# Fitting a minibinder to lumazine synthase

The target was 6,7-dimethyl-8-ribityllumazine synthase, an enzyme of riboflavin biosynthesis, from the plant group Pentapetalae. The binding site spanned helices, a strand and a short loop, mixing hydrophobic side chains with polar and charged ones.

Target sequence: MFSCDSCGLFSLTNFIWGQHKVVARFNEIVTKQLLEGALETFKKYSVREEDIDVVWVPGSFEIGVVADRLGRSRNYHAVLCIGAVIRGDTSHYEAVANTAASGVFSAGLNSGVPCIFGVLTCDNMEQALNRAGGKSGNKGAEAAVTAIEMASLFEHHLK

Starting binder, 70 residues: MLTFEEFVEYMKESMREEGQNPDPPPEVVEEAAKMLYKFYEKAGGSEESLKLLAKVFRNQMAPFDDDDNQ

This is the structural model for those sequences.
């Protein structure tokens, strides 16, 4: 059970970066599916829509910075960072994924609010679609469960 | 209460027991572990928090798991 007297429980950051406009738009489709899975999960666990703030960000550096700012605001029980990085045609795939992860974890450490990394990293679009609501489930939904579990831990074990 | 070093080993062993084979940079692992250890301490170092945080750690390392391309 999640209840919040004065703040939202969720913030989404999205990073889509590609060398070509087609790839960026395709990653956006994957990211929207991940977001839908996360939102359905929050609804299943009785998190109200008005308690969820969705923020779109342009890049991996911004995901960590925005997560830190949101965490420091003390308006949220958890910050969930969702996105997709597909190896395909990018030579900086690992740097993007690692930078996003480091930024999110640093934000959690520095803000004291759980910051959950839910960025899908895949070798190709088929894997991405399978993990964004296809045959392999929805990694956005899994990350949402993790955010809920961390928020609950923070409330229950810090009283 | 585990020390930070013991906590990190617990997290890594948890991944091995679940058959995960992620390969993130050591700094990513350390930063994730530092964040989770902070919450472990705030939860009083309980066994329940340790098990939950191990599950969270596995989830957080899953993007680096190469289960289809090894």
């Amino acid at each position: 059970m999640f209840s919040c007297d004065s703040c939202g429980l969720f913030s989404l950051t999205n990073f889509i970066w590609g060398q070509h406009k087609v790839v960026a738009r395709f990653n956006e489709i994957v990211t929207k599916q991940l977001l839908e899975g996360a939102l359905e999960t929050f609804k299943k666990y009785s998190v109200r829509e008005e308690d969820i703030d969705v923020v779109w960000v342009p890049g991996s550096f911004e995901i960590g910075v925005v997560a830190d700012r949101l965490g420091r605001s003390r308006n949220y029980h958890a910050v969930l960072c969702i996105g997709a990085v597909i190896r395909g045609d990018t030579s900086h795939y690992e740097a993007v994924a690692n930078t996003a992860a480091s930024g999110v974890f640093s934000a959690g450490l520095n803000s004291g609010v759980p910051c959950i990394f839910g960025v899908l990293t895949c070798d190709n679009m088929e894997q991405a679609l399978n993990r964004a609501g296809g045959k392999s489930g929805n990694k956005g939904a899994e990350a949402a469960v993790t955010a809920i579990e961390m928020a609950s831990l923070f409330e229950h074990h810090l009283k | 209460m585990l020390t930070f070093e013991e906590f990190v080993e617990y997290m890594k062993e948890s991944m091995r027991e679940e058959g995960q084979n992620p390969d993130p940079p050591p700094e990513v692992v350390e930063e994730a572990a530092k964040m989770l250890y902070k919450f472990y301490e705030k939860a009083g170092g309980s066994e329940e928090s340790l098990k939950l945080l191990a599950k969270v750690f596995r989830n957080q390392m899953a993007p680096f798991d190469d289960d289809d391309n090894q």

All structures and binding outcomes here were predicted by computer, not measured. Each mutant was built from and compared with the baseline, the best design up to that point. Mutations always refer to the binder.

## The middle of helix 2

L36→K was predicted to destabilize the complex severely. The leucine, in binder helix 2, only grazed target M150, and the mutant could not be placed reliably on the target. So slight a contact explains little, though a charged side chain may have disturbed the binder's own packing.

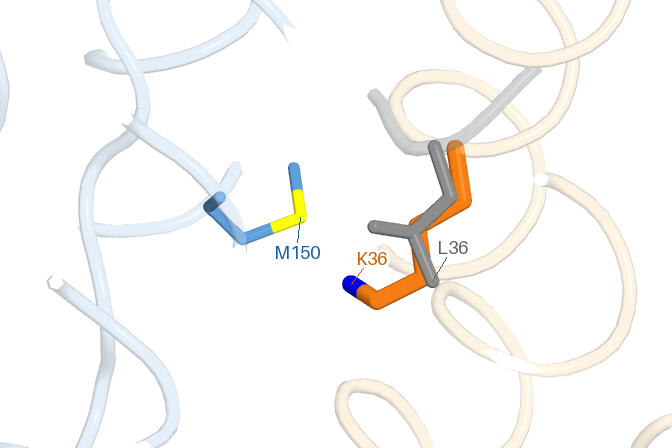
L36→K beside target M150, with the old side chain in gray, the new one in orange and the target in blue. Each close-up shows one of several predicted models, with close polar atoms joined by dashes; the text counts only contacts that most of the models share.

## Across helices 2 and 3

V28→A/A43→D/K55→R/N59→E was predicted to be very harmful. In the baseline, V28 rested on target N98 and F105, and A43 on target H157. In helix 3, K55 formed a salt bridge with target E149, and N59 hydrogen-bonded to target T146. No dependable binding mode emerged for the mutant. A glutamate near acidic target E149 was one plausible cause, but no mutation could be singled out.

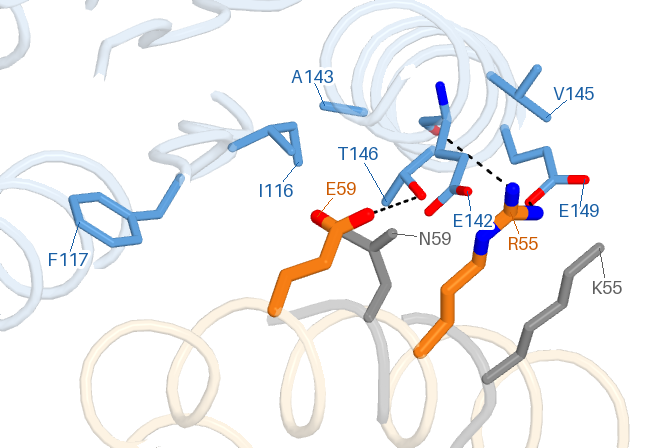
N59→E and K55→R, with target residues including E142, T146 and E149.

## Helix 2 and the target loop

The prediction for M35→F was a much less stable complex. Methionine had lain against target F105, G108 and L109, and its replacement left the binder's position uncertain. Both side chains are hydrophobic, but a rigid ring may not fit where a flexible chain can bend.

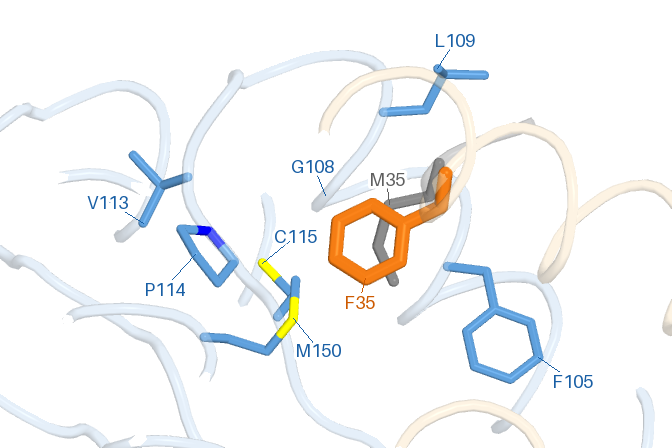
M35→F among target residues including F105, G108 and L109.

K38→F was predicted to stabilize the complex and entered the baseline. The lysine had touched target L109 and hydrogen-bonded to its backbone. Phenylalanine gave up that bond but covered both L109 and G112 of the target, while the backbone of binder A43 gained a hydrogen bond to target H157. A flat, nonpolar ring probably suited this surface, where glycine leaves the backbone accessible.

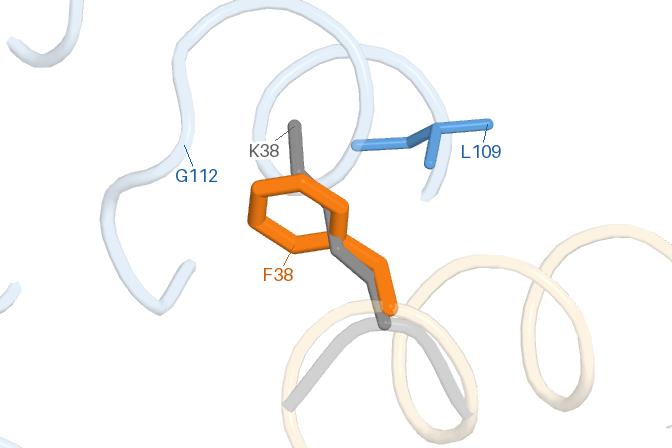
K38→F next to target L109 and G112.

E31→F/F39→Y came out as harmful in the prediction. Position 31 traded a hydrogen bond with target S102 for new packing on target S106 and L109. F39 had nestled among target G112, V113, P114, M150 and F154. Tyrosine hydrogen-bonded to the G112 backbone and reached target L158, but no longer packed against G112 or V113. Binder M35 also lost target F105, and binder F38 lost target L109, suggesting that the larger side chains unsettled the helix's fit.

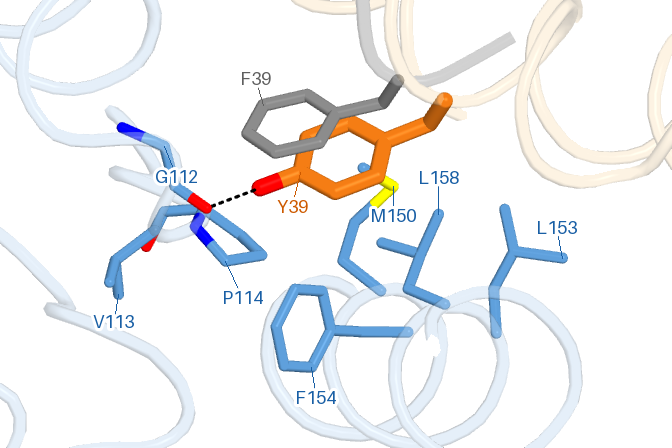
F39→Y with target residues including G112, P114, M150 and F154.

Modelling indicated that F39→L/N69→D would greatly destabilize the complex. No reliable bound structure was obtained. N69, in the binder's tail, had only brushed target Q127 and R131, so removing the well-packed F39 ring seemed the likelier cause. Leucine may have been too small for that pocket.

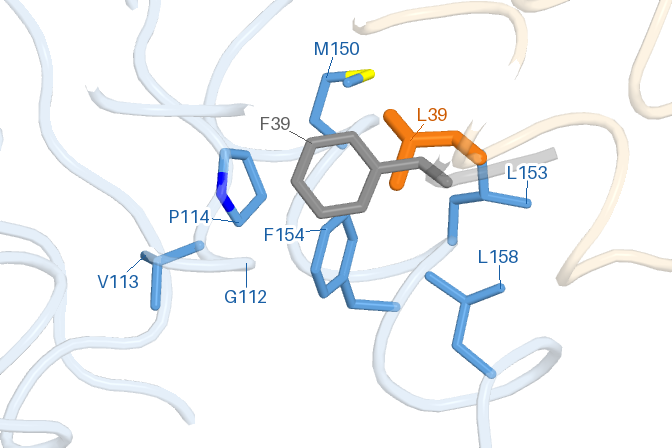
F39→L with target residues including V113, P114, M150 and F154.

## The helix faces and the tail

P24→L/A32→G/S46→T/D68→S was predicted to do substantial harm. Loop positions 24 and 46 had little or no contact with the target before or after. Glycine at 32 kept only a trace of alanine's contact with target F105, and serine at 68 lost the salt bridge and backbone hydrogen bond to target R131. Either loss could have mattered, as could glycine's tendency to loosen a helix.

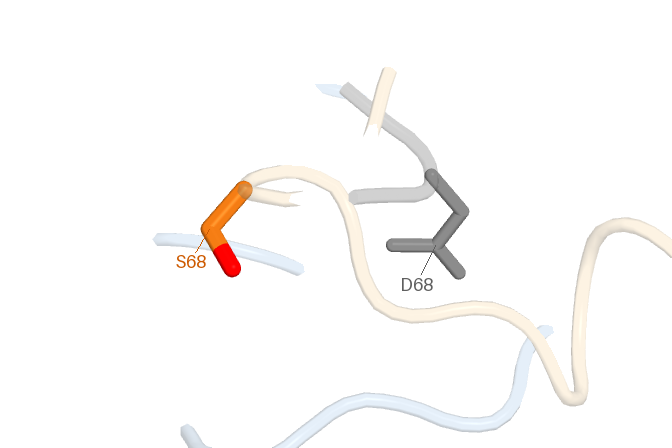
D68→S, with the old binder laid onto the new pose and no target residue near enough to draw.

For F38→E/L53→M, the prediction was strong destabilization. F38 had covered target L109 and G112, while L53 in helix 3 leaned on target M150 and L153. The mutant found no convincing placement. Putting a carboxylate against a nonpolar patch was probably costly, although the methionine may have contributed.

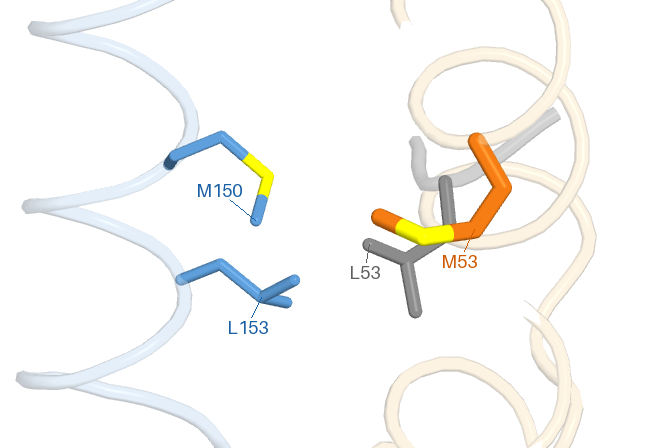
L53→M beside target M150 and L153.

E48→R/D67→A was predicted to be helpful, and both mutations were carried forward. E48 in helix 3 had skimmed target H157, whereas arginine made no lasting contact. In the tail, D67 had no steady partner and alanine just reached target R131. Elsewhere, binder F64 gained target N98, but contacts with target L153 and H157 were lost. These shifts did not clearly explain the gain.

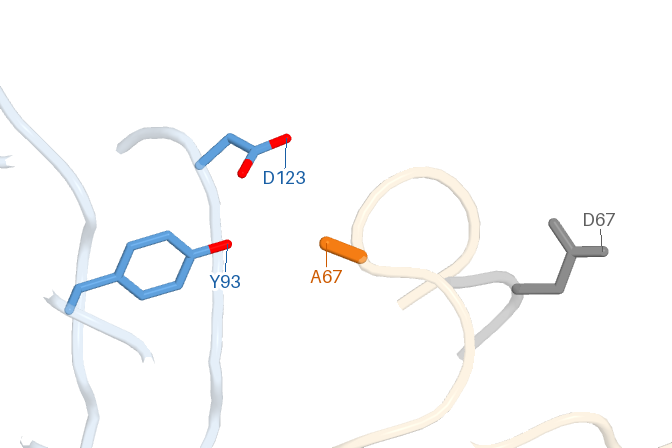
D67→A with target Y93 and D123, the old binder laid onto the new pose.

K55→R/F64→Y was predicted to destabilize the complex. Arginine preserved the salt bridge to target E149. F64, in the tail, had packed against target N98, A101 and F117, and tyrosine exchanged all that for a hydrogen bond to N98. The lost packing was the more plausible cause.

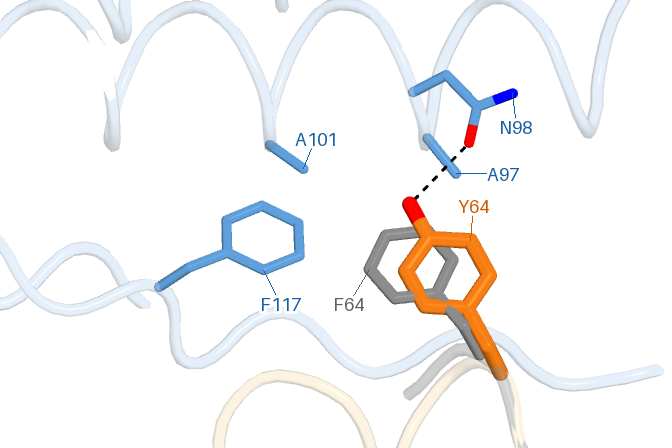
F64→Y near target A97, N98, A101 and F117.

## Along the target's C-terminal helix

F39→Y/S49→T was computed to be highly harmful. Threonine in helix 3 packed against target L153, which serine had hardly reached. Tyrosine again gave up packing on target G112 and V113, this time hydrogen-bonding to the V113 backbone, and binder M35 lost target L109. The pocket may accommodate a hydroxyl poorly, though tyrosine was never tested alone.

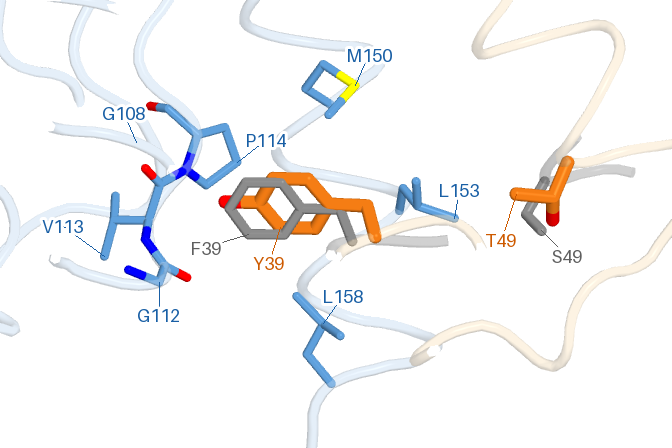
F39→Y and S49→T with target residues including V113, P114, M150 and L153.

K55→R/N59→R was predicted to be harmless but no help, so the baseline stood. R55 kept the salt bridge to target E149. R59 retained the hydrogen bond to target T146, touched target E142 and formed its own bridge to E149, while binder Q60 lost target I116. Extra salt bridges can yield little, since charged groups must shed water to pair.

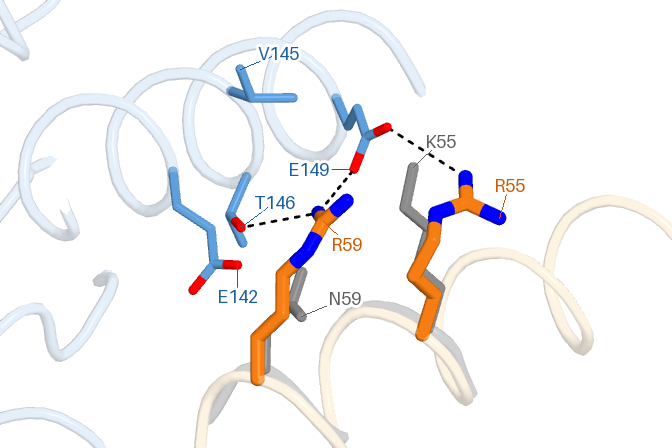
N59→R and K55→R with target E142, V145, T146 and E149.

## Around the rim and the loop pocket

E18→K/E31→A/K55→R/N59→R was predicted to stabilize the complex and became the baseline. Position 18, in helix 1, had no steady target contact either way. Alanine at 31 dropped the hydrogen bond to target S102 but still packed against target S102 and F105. Both arginines paired with target E149, and R59 kept the bond to target T146. Binder V28 gained target A101, and binder N69 settled against target R131. Since the arginines alone had been neutral, the gain probably required one or both glutamate replacements, perhaps acting together with them.

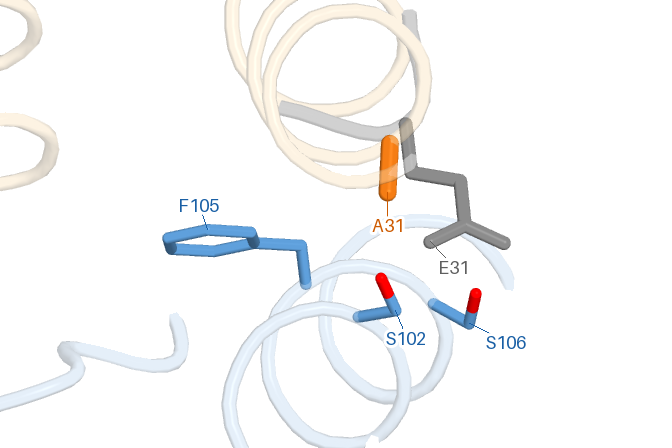
E31→A beside target S102, F105 and S106.

D65→S left predicted stability about the same and was not kept. Neither side chain at this tail position engaged the target steadily. Binder V28, P63 and N69 lost contacts with target F105, F117 and Q127, respectively, at no evident cost.

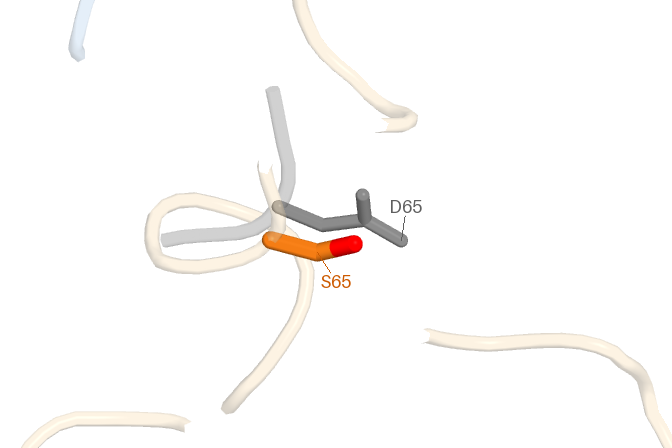
D65→S, with no target residue close enough to show.

E27→Q/F39→S/L53→M/R55→G was predicted to destabilize the complex sharply. In the baseline, E27 hydrogen-bonded to target N98, F39 filled its pocket, L53 touched target M150 and R55 paired with target E149. The mutant's binding mode was uncertain. Serine cannot fill a ring's space and glycine cannot form a salt bridge, but the individual effects could not be separated.

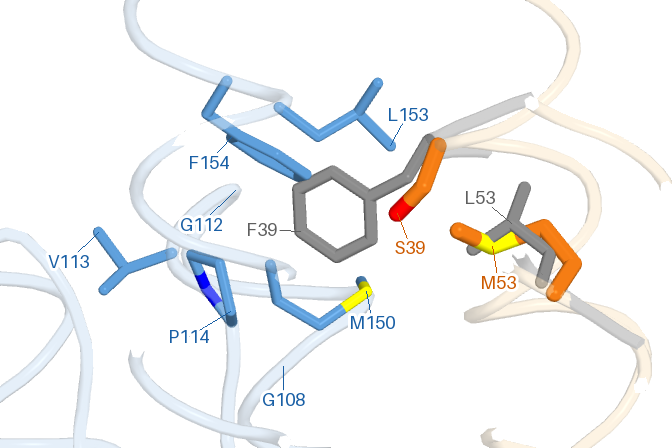
F39→S and L53→M with target residues including P114, M150, L153 and F154.

R48→M was predicted to be neutral, leaving the baseline unchanged. Neither residue made sustained contact with the target, although binder N69 lost hydrogen bonds to target T121 and Q127. A positive charge at 48 therefore seemed unnecessary.

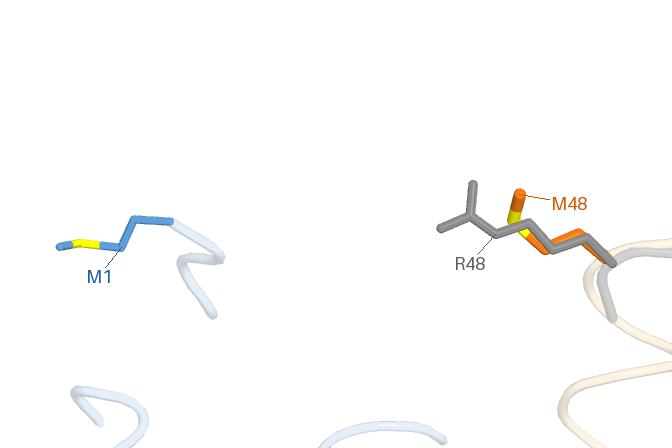
R48→M with target M1.

## The whole interface

The best design carried E18→K/E31→A/K38→F/E48→R/K55→R/N59→R/D67→A. It was predicted to form a far more stable complex than the starting binder, with a confidently modelled interface.

Final sequence: MLTFEEFVEYMKESMREKGQNPDPPPEVVEAAAKMLYFFYEKAGGSERSLKLLARVFRRQMAPFDDADNQ

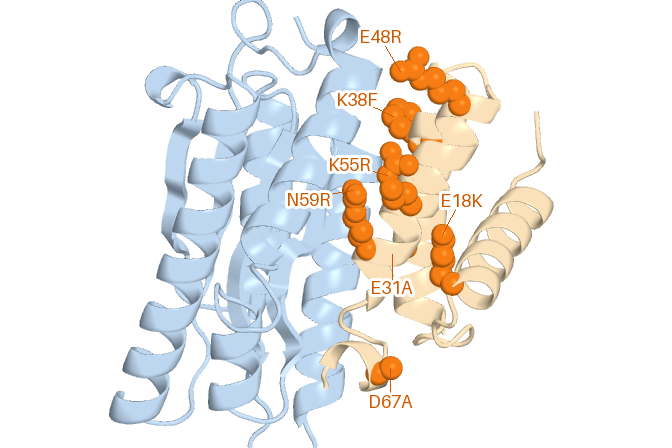
The final complex, with the target in pale blue, the binder in pale orange and side chains that differ from the start as orange spheres.

The predictions favored a closely fitted hydrophobic face on binder helix 2: flexible methionine at 35 against target F105 and L109, phenylalanine at 38 over target L109 and G112, and phenylalanine at 39 among target P114, M150 and F154. Only K38→F showed a predicted benefit as a lone mutation.

On helix 3, the favored designs set nonpolar L53 and V56 against target M150, a positive residue at 55 against target E149, and asparagine or arginine at 59 to hydrogen-bond with target T146. Binder Q60 and P63, neither of them varied, met the target's strand, and F64 packed beside target A101 and F117. Binder positions 48 and 65 appeared tolerant.

The predictions argued against lysine at 36 and phenylalanine at 35. With less certainty, because the mutations came in groups, they also discouraged replacing F39, adding a hydroxyl to F64, putting glutamate at 38 or 59, and trimming A32 or D68. Mutants that exchanged a ring's packing for a new hydrogen bond were consistently predicted to bind less well.